Mutating a minibinder against a deazaflavin-dependent nitroreductase

Our target is a deazaflavin-dependent nitroreductase family protein from Actinomycetes.

Target sequence: MTTKTFRSRLARALGAGKRAMYRGGRPNVVMRLWNRLDARLYSAGLVIASRAVVLQVPGRISGREITIPLAVADLDDEEYVVSMLGPKANWVRNVEAADGRVVLRRRGRSTAVQLEEVPPAERAPILRRYVAVAPAARPHLGLGPTAPLAEFERIAAEHPVFRIRKRLSP

Starting binder sequence: SEEKRKRLLKEFQDILDQYADPIEKALEEGSPEALEKAKDLYSKMVNDMPFAKQVIKEEDNDD

The two are predicted to dock like this:
Amino acid sequence: MTTKTFRSRLARALGAGKRAMYRGGRPNVVMRLWNRLDARLYSAGLVIASRAVVLQVPGRISGREITIPLAVADLDDEEYVVSMLGPKANWVRNVEAADGRVVLRRRGRSTAVQLEEVPPAERAPILRRYVAVAPAARPHLGLGPTAPLAEFERIAAEHPVFRIRKRLSP
Amino acid sequence: SEEKRKRLLKEFQDILDQYADPIEKALEEGSPEALEKAKDLYSKMVNDMPFAKQVIKEEDNDD
């Protein structure tokens, strides 16, 4: 992407989003507008790739497909998803009921994956990386990306972390 | 519901308020370093949008 093209596209996206949000736009309309602008930038190769994914998993009670948007943390050539909402989040419970066998949709492509739970003792560096890439998670932990690793160790047990592995079979 | 829709809109507004001014300032400066900062901030903003929706969906989800 040229510098001028990136500036103009980002400026238009910010202006449209601000207009919609501050002038009473409906959230689903605003989100569709935003996603369309982002997809255009991404498909043109003009924006750094987002870490947003959609997890698909059978509901543990209903059996129907549950979808939940998540952000991926990357650390040392591995990828992770994190529950900032804790072990009682419904998506975590659904993942556990499915033995970690889920589908991740990323940029319109679905991949069958195995989610492997990371032991609490290994979570802290991943949690620190997560709040660096997804700052909205910071209020949930009370920690920012510059906090000492020991602070993340203190809370690690309350925040499930899953390593993403591709599956070769269902 | 209307209350959950308003809350989601508020979450999106808060994300925009956090990122919009720093991104606009970086775009105005226009240096290579400032433009890399703008790209980084944009990526973080986009990564935060799913979390707002996730919170609302988890409050409503029976499964």

Every structure and effect here is a computer prediction, and none has been confirmed by experiment.

We begin by changing the binder's leucine 9 to glutamate, and predicted affinity falls. In the starting design, our template for now, this first-helix leucine rests against target Met21. The mutant cannot be placed reliably on the target, perhaps because a charged group makes a poor partner for methionine.

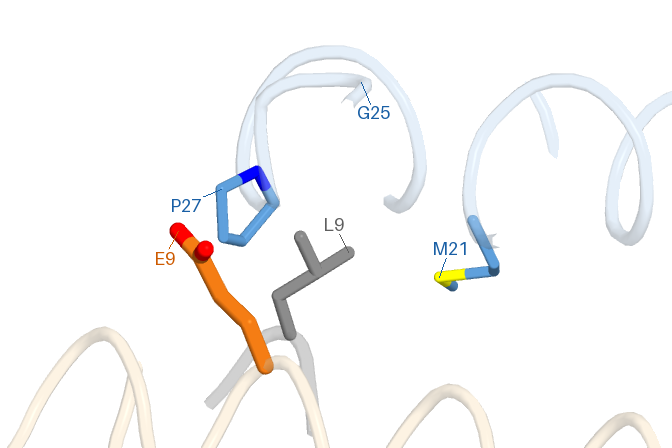
Leucine 9 to glutamate, overlaid on the template's pose near target Met21 and Pro27, with the old side chain gray, the new one orange and target residues blue. These views use one predicted model apiece and draw its polar contacts as dashes; some don't hold up in repeat predictions, and the text doesn't count them.

Next door, we take leucine 8 to arginine. This is predicted to weaken binding. The leucine lies against target Pro27, and the mutant's position is uncertain. A long, charged side chain plausibly spoils that nonpolar contact.

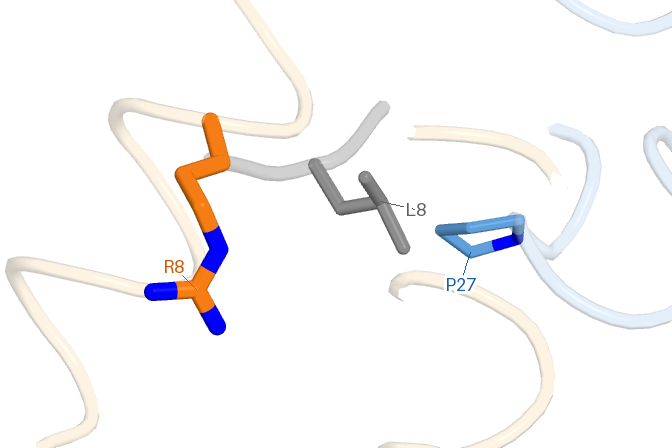
Leucine 8 to arginine, overlaid on the template's pose beside target Pro27.

In the second helix, one mutant combines aspartate 48 to serine, glutamine 54 to leucine and lysine 57 to glutamate. It is expected to be a weaker binder. The original residues hydrogen-bond to the target backbone at Ala136, Pro69 and Thr67, respectively. Disturbing those bonds could be costly, but the mutant has no dependable pose, and we cannot single out one mutation.

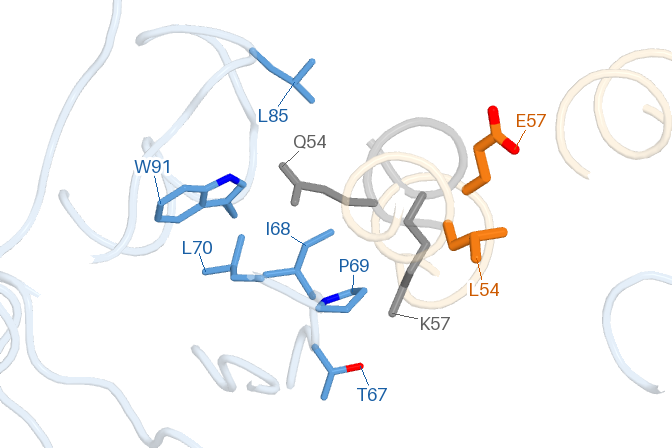
Glutamine 54 to leucine and lysine 57 to glutamate, overlaid on the template's pose near target Thr67, Ile68 and Pro69.

Now we change aspartate 48 to tyrosine, phenylalanine 51 to arginine and valine 55 to tyrosine. Predicted affinity is lower. In the template, binder Asp48 bonds to target Ala136, Phe51 nestles against target Met84, Ala136 and His140, and Val55 only grazes target Leu85. Added bulk or charge on this largely nonpolar surface might explain why no clear binding arrangement emerges.

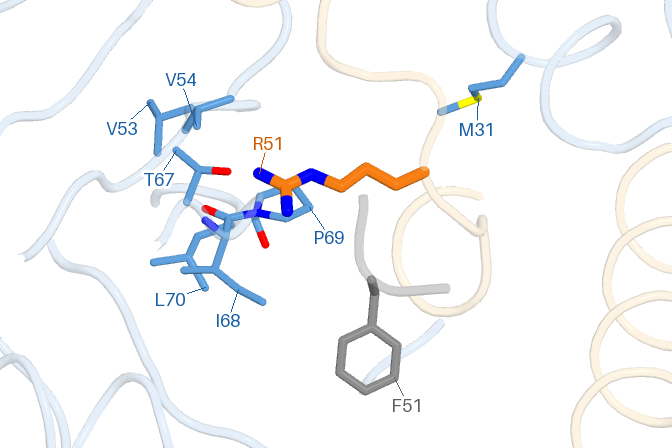
Phenylalanine 51 to arginine, overlaid on the template's pose, with target Ile68, Pro69 and Leu70.

With tyrosine 19 to isoleucine, predicted affinity falls. This first-helix tyrosine only brushes target Pro135, yet the mutant's placement becomes uncertain. The contacts do not explain that result.

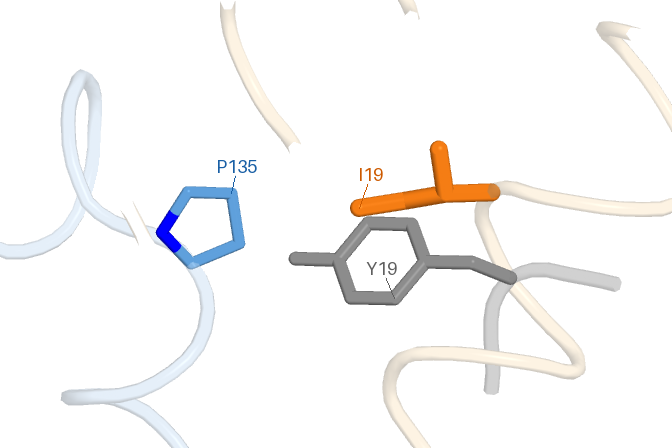
Tyrosine 19 to isoleucine, with target Pro135.

Pairing methionine 49 to aspartate with phenylalanine 51 to asparagine is predicted to weaken binding. The methionine lies against target Trp34, and the phenylalanine against the patch around target Met84. No reliable pose is found. Both replacements are polar, so lost hydrophobic contact is a likely cause, though we cannot separate their effects.

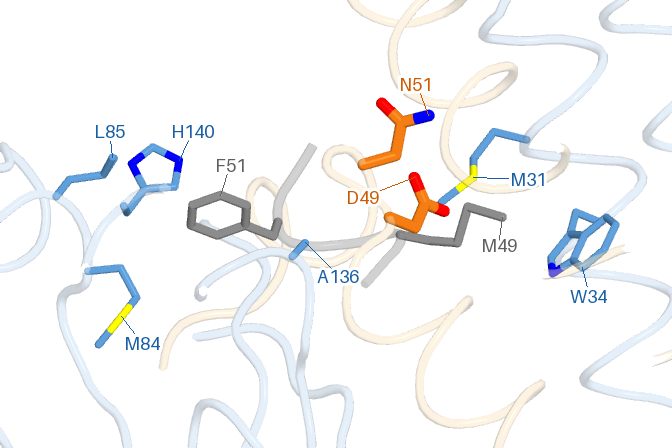
Methionine 49 to aspartate and phenylalanine 51 to asparagine, overlaid on the template's pose near target Trp34 and Met84.

Then comes phenylalanine 12 to tyrosine, together with proline 50 to threonine. Predicted affinity rises sharply, and the binder shifts on the target. Binder position 12 leaves target Met21 and Met31 for Val30, while position 50 goes from target Ala52 and Pro69 to Pro69 and Leu70. The first helix lets go of target Pro27, and its Ala20 and Glu24 settle against target Leu37.

Removing a proline may let the second helix sit more comfortably, and the tyrosine's hydroxyl may favor the new position, but neither mutation is tested alone. This mutant becomes the template.

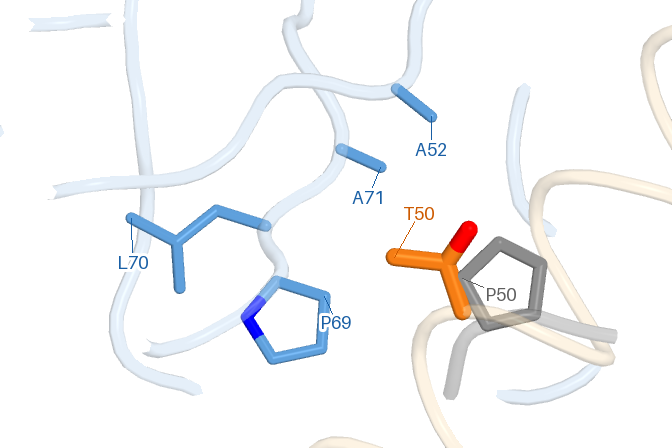
Proline 50 to threonine, with target Ala52, Pro69 and Leu70.

On this background we try leucine 16 to methionine and glutamate 58 to histidine. The mutant is expected to bind more weakly, so the template stays. Binder position 16 keeps target Leu33 and Trp34 but loses Val30. The glutamate accepts hydrogen bonds from the backbone of target Asn90 and Trp91, whereas histidine loses them and touches only Leu85 and Ala89. The ring may fit poorly here, although the methionine could also contribute.

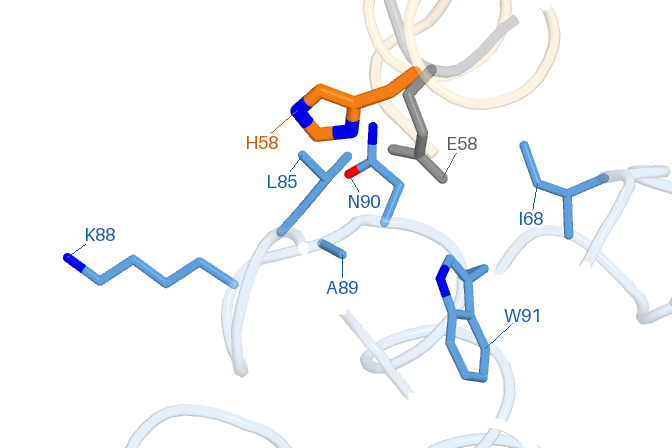
Glutamate 58 to histidine, with target Leu85, Ala89, Asn90 and Trp91.

Changing lysine 57 to serine lowers predicted affinity. The lysine hydrogen-bonds to both the backbone and the side chain of target Thr67. Serine merely touches target Ile68, presumably because it is too short to make those bonds. The binder's first helix also loses contacts with target Leu37 and returns toward Met21. We keep the lysine.

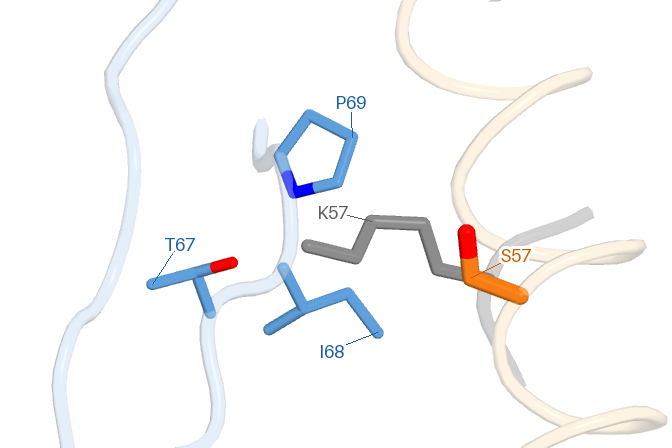
Lysine 57 to serine, with target Thr67, Ile68 and Pro69.

The next mutant carries leucine 16 to methionine, asparagine 47 to threonine and aspartate 62 to proline. It is expected to be a stronger binder. The methionine again lies on target Leu33 and Trp34. Like the asparagine, the threonine touches target Arg51, Ala71 and Ala134 and bonds to the backbone of Val133. The proline, in the binder's tail, only skims target Arg60, Ile61 and Asn90.

Proline might stiffen that tail, but the contacts offer no clear explanation, and the credit belongs to the set. All three mutations enter the template. Since methionine 16 is tolerated here, histidine 58 looks the likelier cause of the earlier loss.

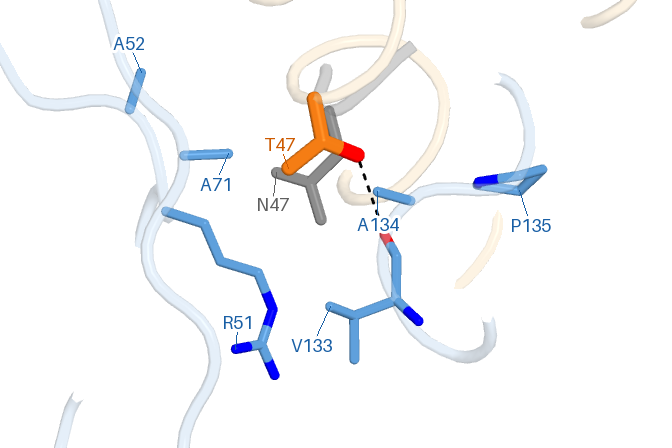
Asparagine 47 to threonine, with target Arg51, Ala71, Val133 and Ala134.

Shortening glutamate 28 to aspartate leaves predicted affinity about the same. The glutamate hardly reaches target Arg40, while the aspartate forms a salt bridge with it. Such a pair may gain little over contact with water, and the template is unchanged.

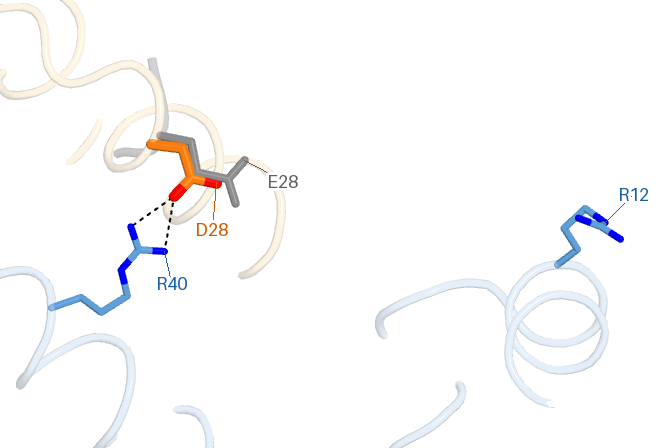
Glutamate 28 to aspartate, with target Arg12 and Arg40.

We return to position 51, changing phenylalanine 51 to leucine. Predicted affinity is higher. The ring touches target Met84 and Leu85, whereas leucine keeps Met84 and meets Ala136 and Ala137. Nearby, binder Thr50 gains contact with target Ala52, and binder Gln54 with target Pro69. A smaller side chain that remains hydrophobic seems to let the helix settle in, which also fits the losses in mutants carrying arginine or asparagine here. The leucine joins the template.

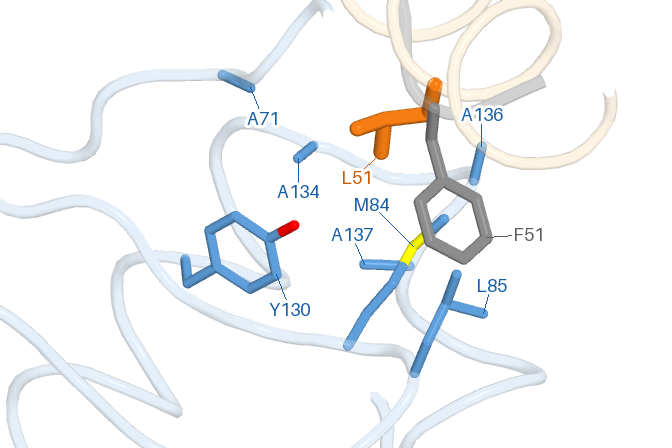
Phenylalanine 51 to leucine, with target Met84, Leu85, Ala136 and Ala137.

For lysine 39 to threonine, predicted affinity holds steady. This second-helix lysine lies along target Leu46 and Ile48, and threonine retains only Ile48. Neither its length nor its charge appears essential, but the mutation is not carried forward.

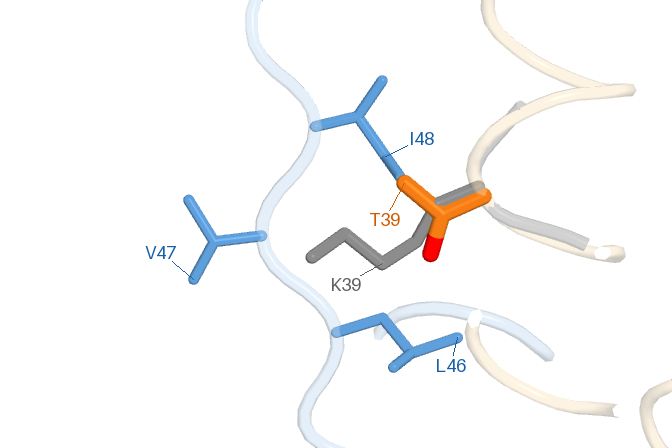
Lysine 39 to threonine, with target Leu46 and Ile48.

What about tyrosine 42 to asparagine? Predicted affinity is essentially unchanged. The tyrosine hydrogen-bonds to target Trp34 and Asp38 and presses against Trp34, Leu41 and Ile48, while asparagine keeps only Leu41. The contacts do not explain why so much can go at no apparent cost. The template keeps its tyrosine.

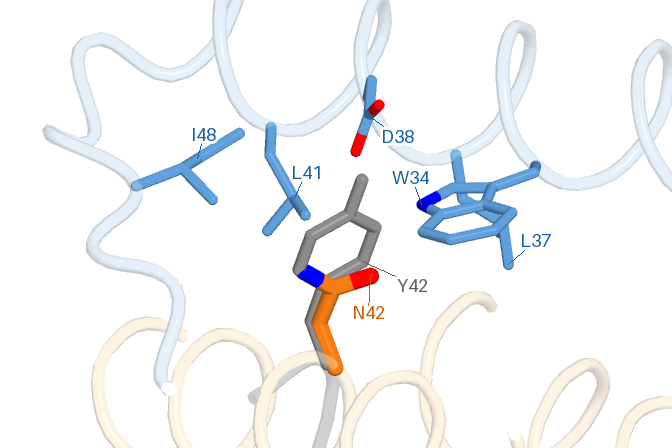
Tyrosine 42 to asparagine, with target Trp34, Asp38, Leu41 and Ile48.

Taking aspartate 21 to threonine is predicted to make little difference. The aspartate sits at the fringe of the interface, near target Ser8 and Arg12, and threonine makes no lasting contact. There is probably little to lose here, and the template stays.

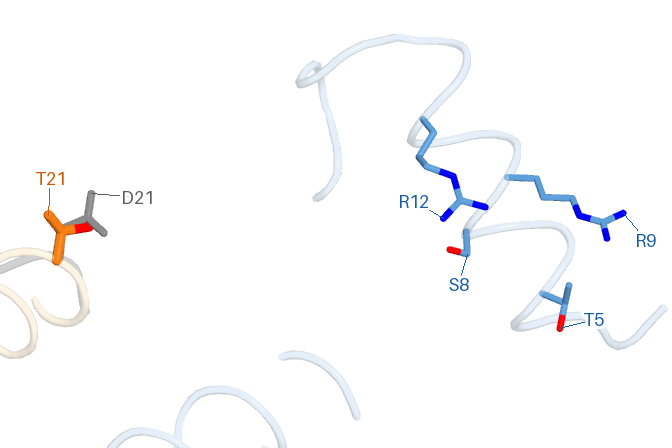
Aspartate 21 to threonine, with target Ser8 and Arg12.

With leucine 9 to phenylalanine, the mutant is expected to bind about as well as the template. In the shifted pose, this leucine no longer has a consistent partner on the target. The larger ring reaches target Val30, but that contact seems too peripheral to matter, so we retain leucine.

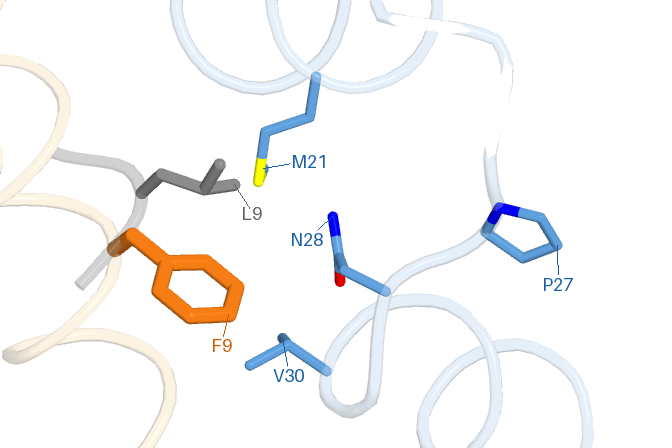
Leucine 9 to phenylalanine, with target Met21, Pro27 and Val30.

Now we change glutamate 58 to glycine, and predicted affinity stays level. Glycine gives up the hydrogen bonds to target Asn90 and Trp91 and scarcely touches Ile68 and Asn90. Those bonds therefore look dispensable in this template, and histidine's apparent cost more likely reflects an awkward fit than their loss. The glutamate remains.

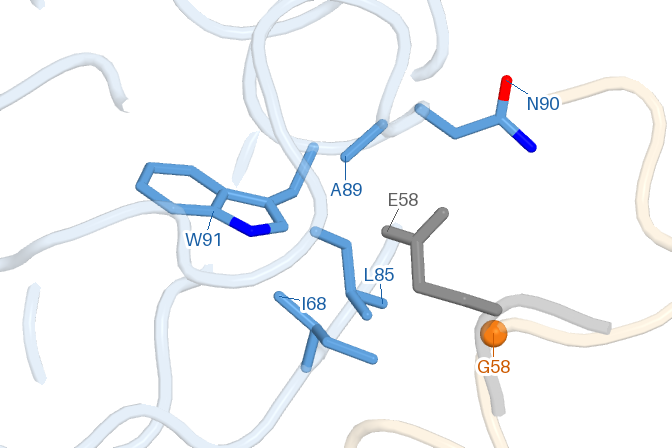
Glutamate 58 to glycine, with target Ile68, Asn90 and Trp91.

The best design overall is thus the template that gained leucine 51, and it also carries Tyr12, Met16, Thr47, Thr50 and Pro62. Its interface is modelled with confidence, and its predicted affinity is far higher than that of the starting design.

Final binder sequence: SEEKRKRLLKEYQDIMDQYADPIEKALEEGSPEALEKAKDLYSKMVTDMTLAKQVIKEEDNPD

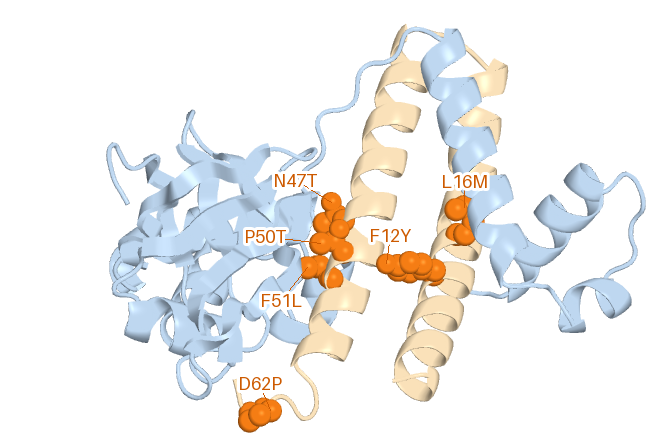
The final complex, with the target pale blue, the binder pale orange and the side chains that differ from the start as orange spheres.

So what does this target want? The predictions favor nonpolar side chains along its Leu33, Trp34 and Leu37, supplied by binder Met16, Ile23, Met45 and Met49, with binder Glu24 pairing with target Arg36 and Arg40. The clearest single-position preferences are a medium-sized hydrophobic residue at binder position 51, facing target Met84, Ala136 and Ala137, and a long hydrogen-bond donor at 57, reaching target Thr67. Binder Asp48 and Gln54 also hold the target backbone, though neither is tested alone. Tyr12 and Thr50 are favored as a pair, and Met16, Thr47 and Pro62 as a group.

The predictions argue against shortening binder Lys57 and, less certainly, against polar residues at 49 and 51 or histidine at 58. In the starting pose, they also disfavor the charged replacements at 8 and 9 and isoleucine at 19. Binder positions 21, 28, 39, 42 and 58 each tolerate a smaller residue, so even a well-connected side chain need not be carrying the predicted affinity.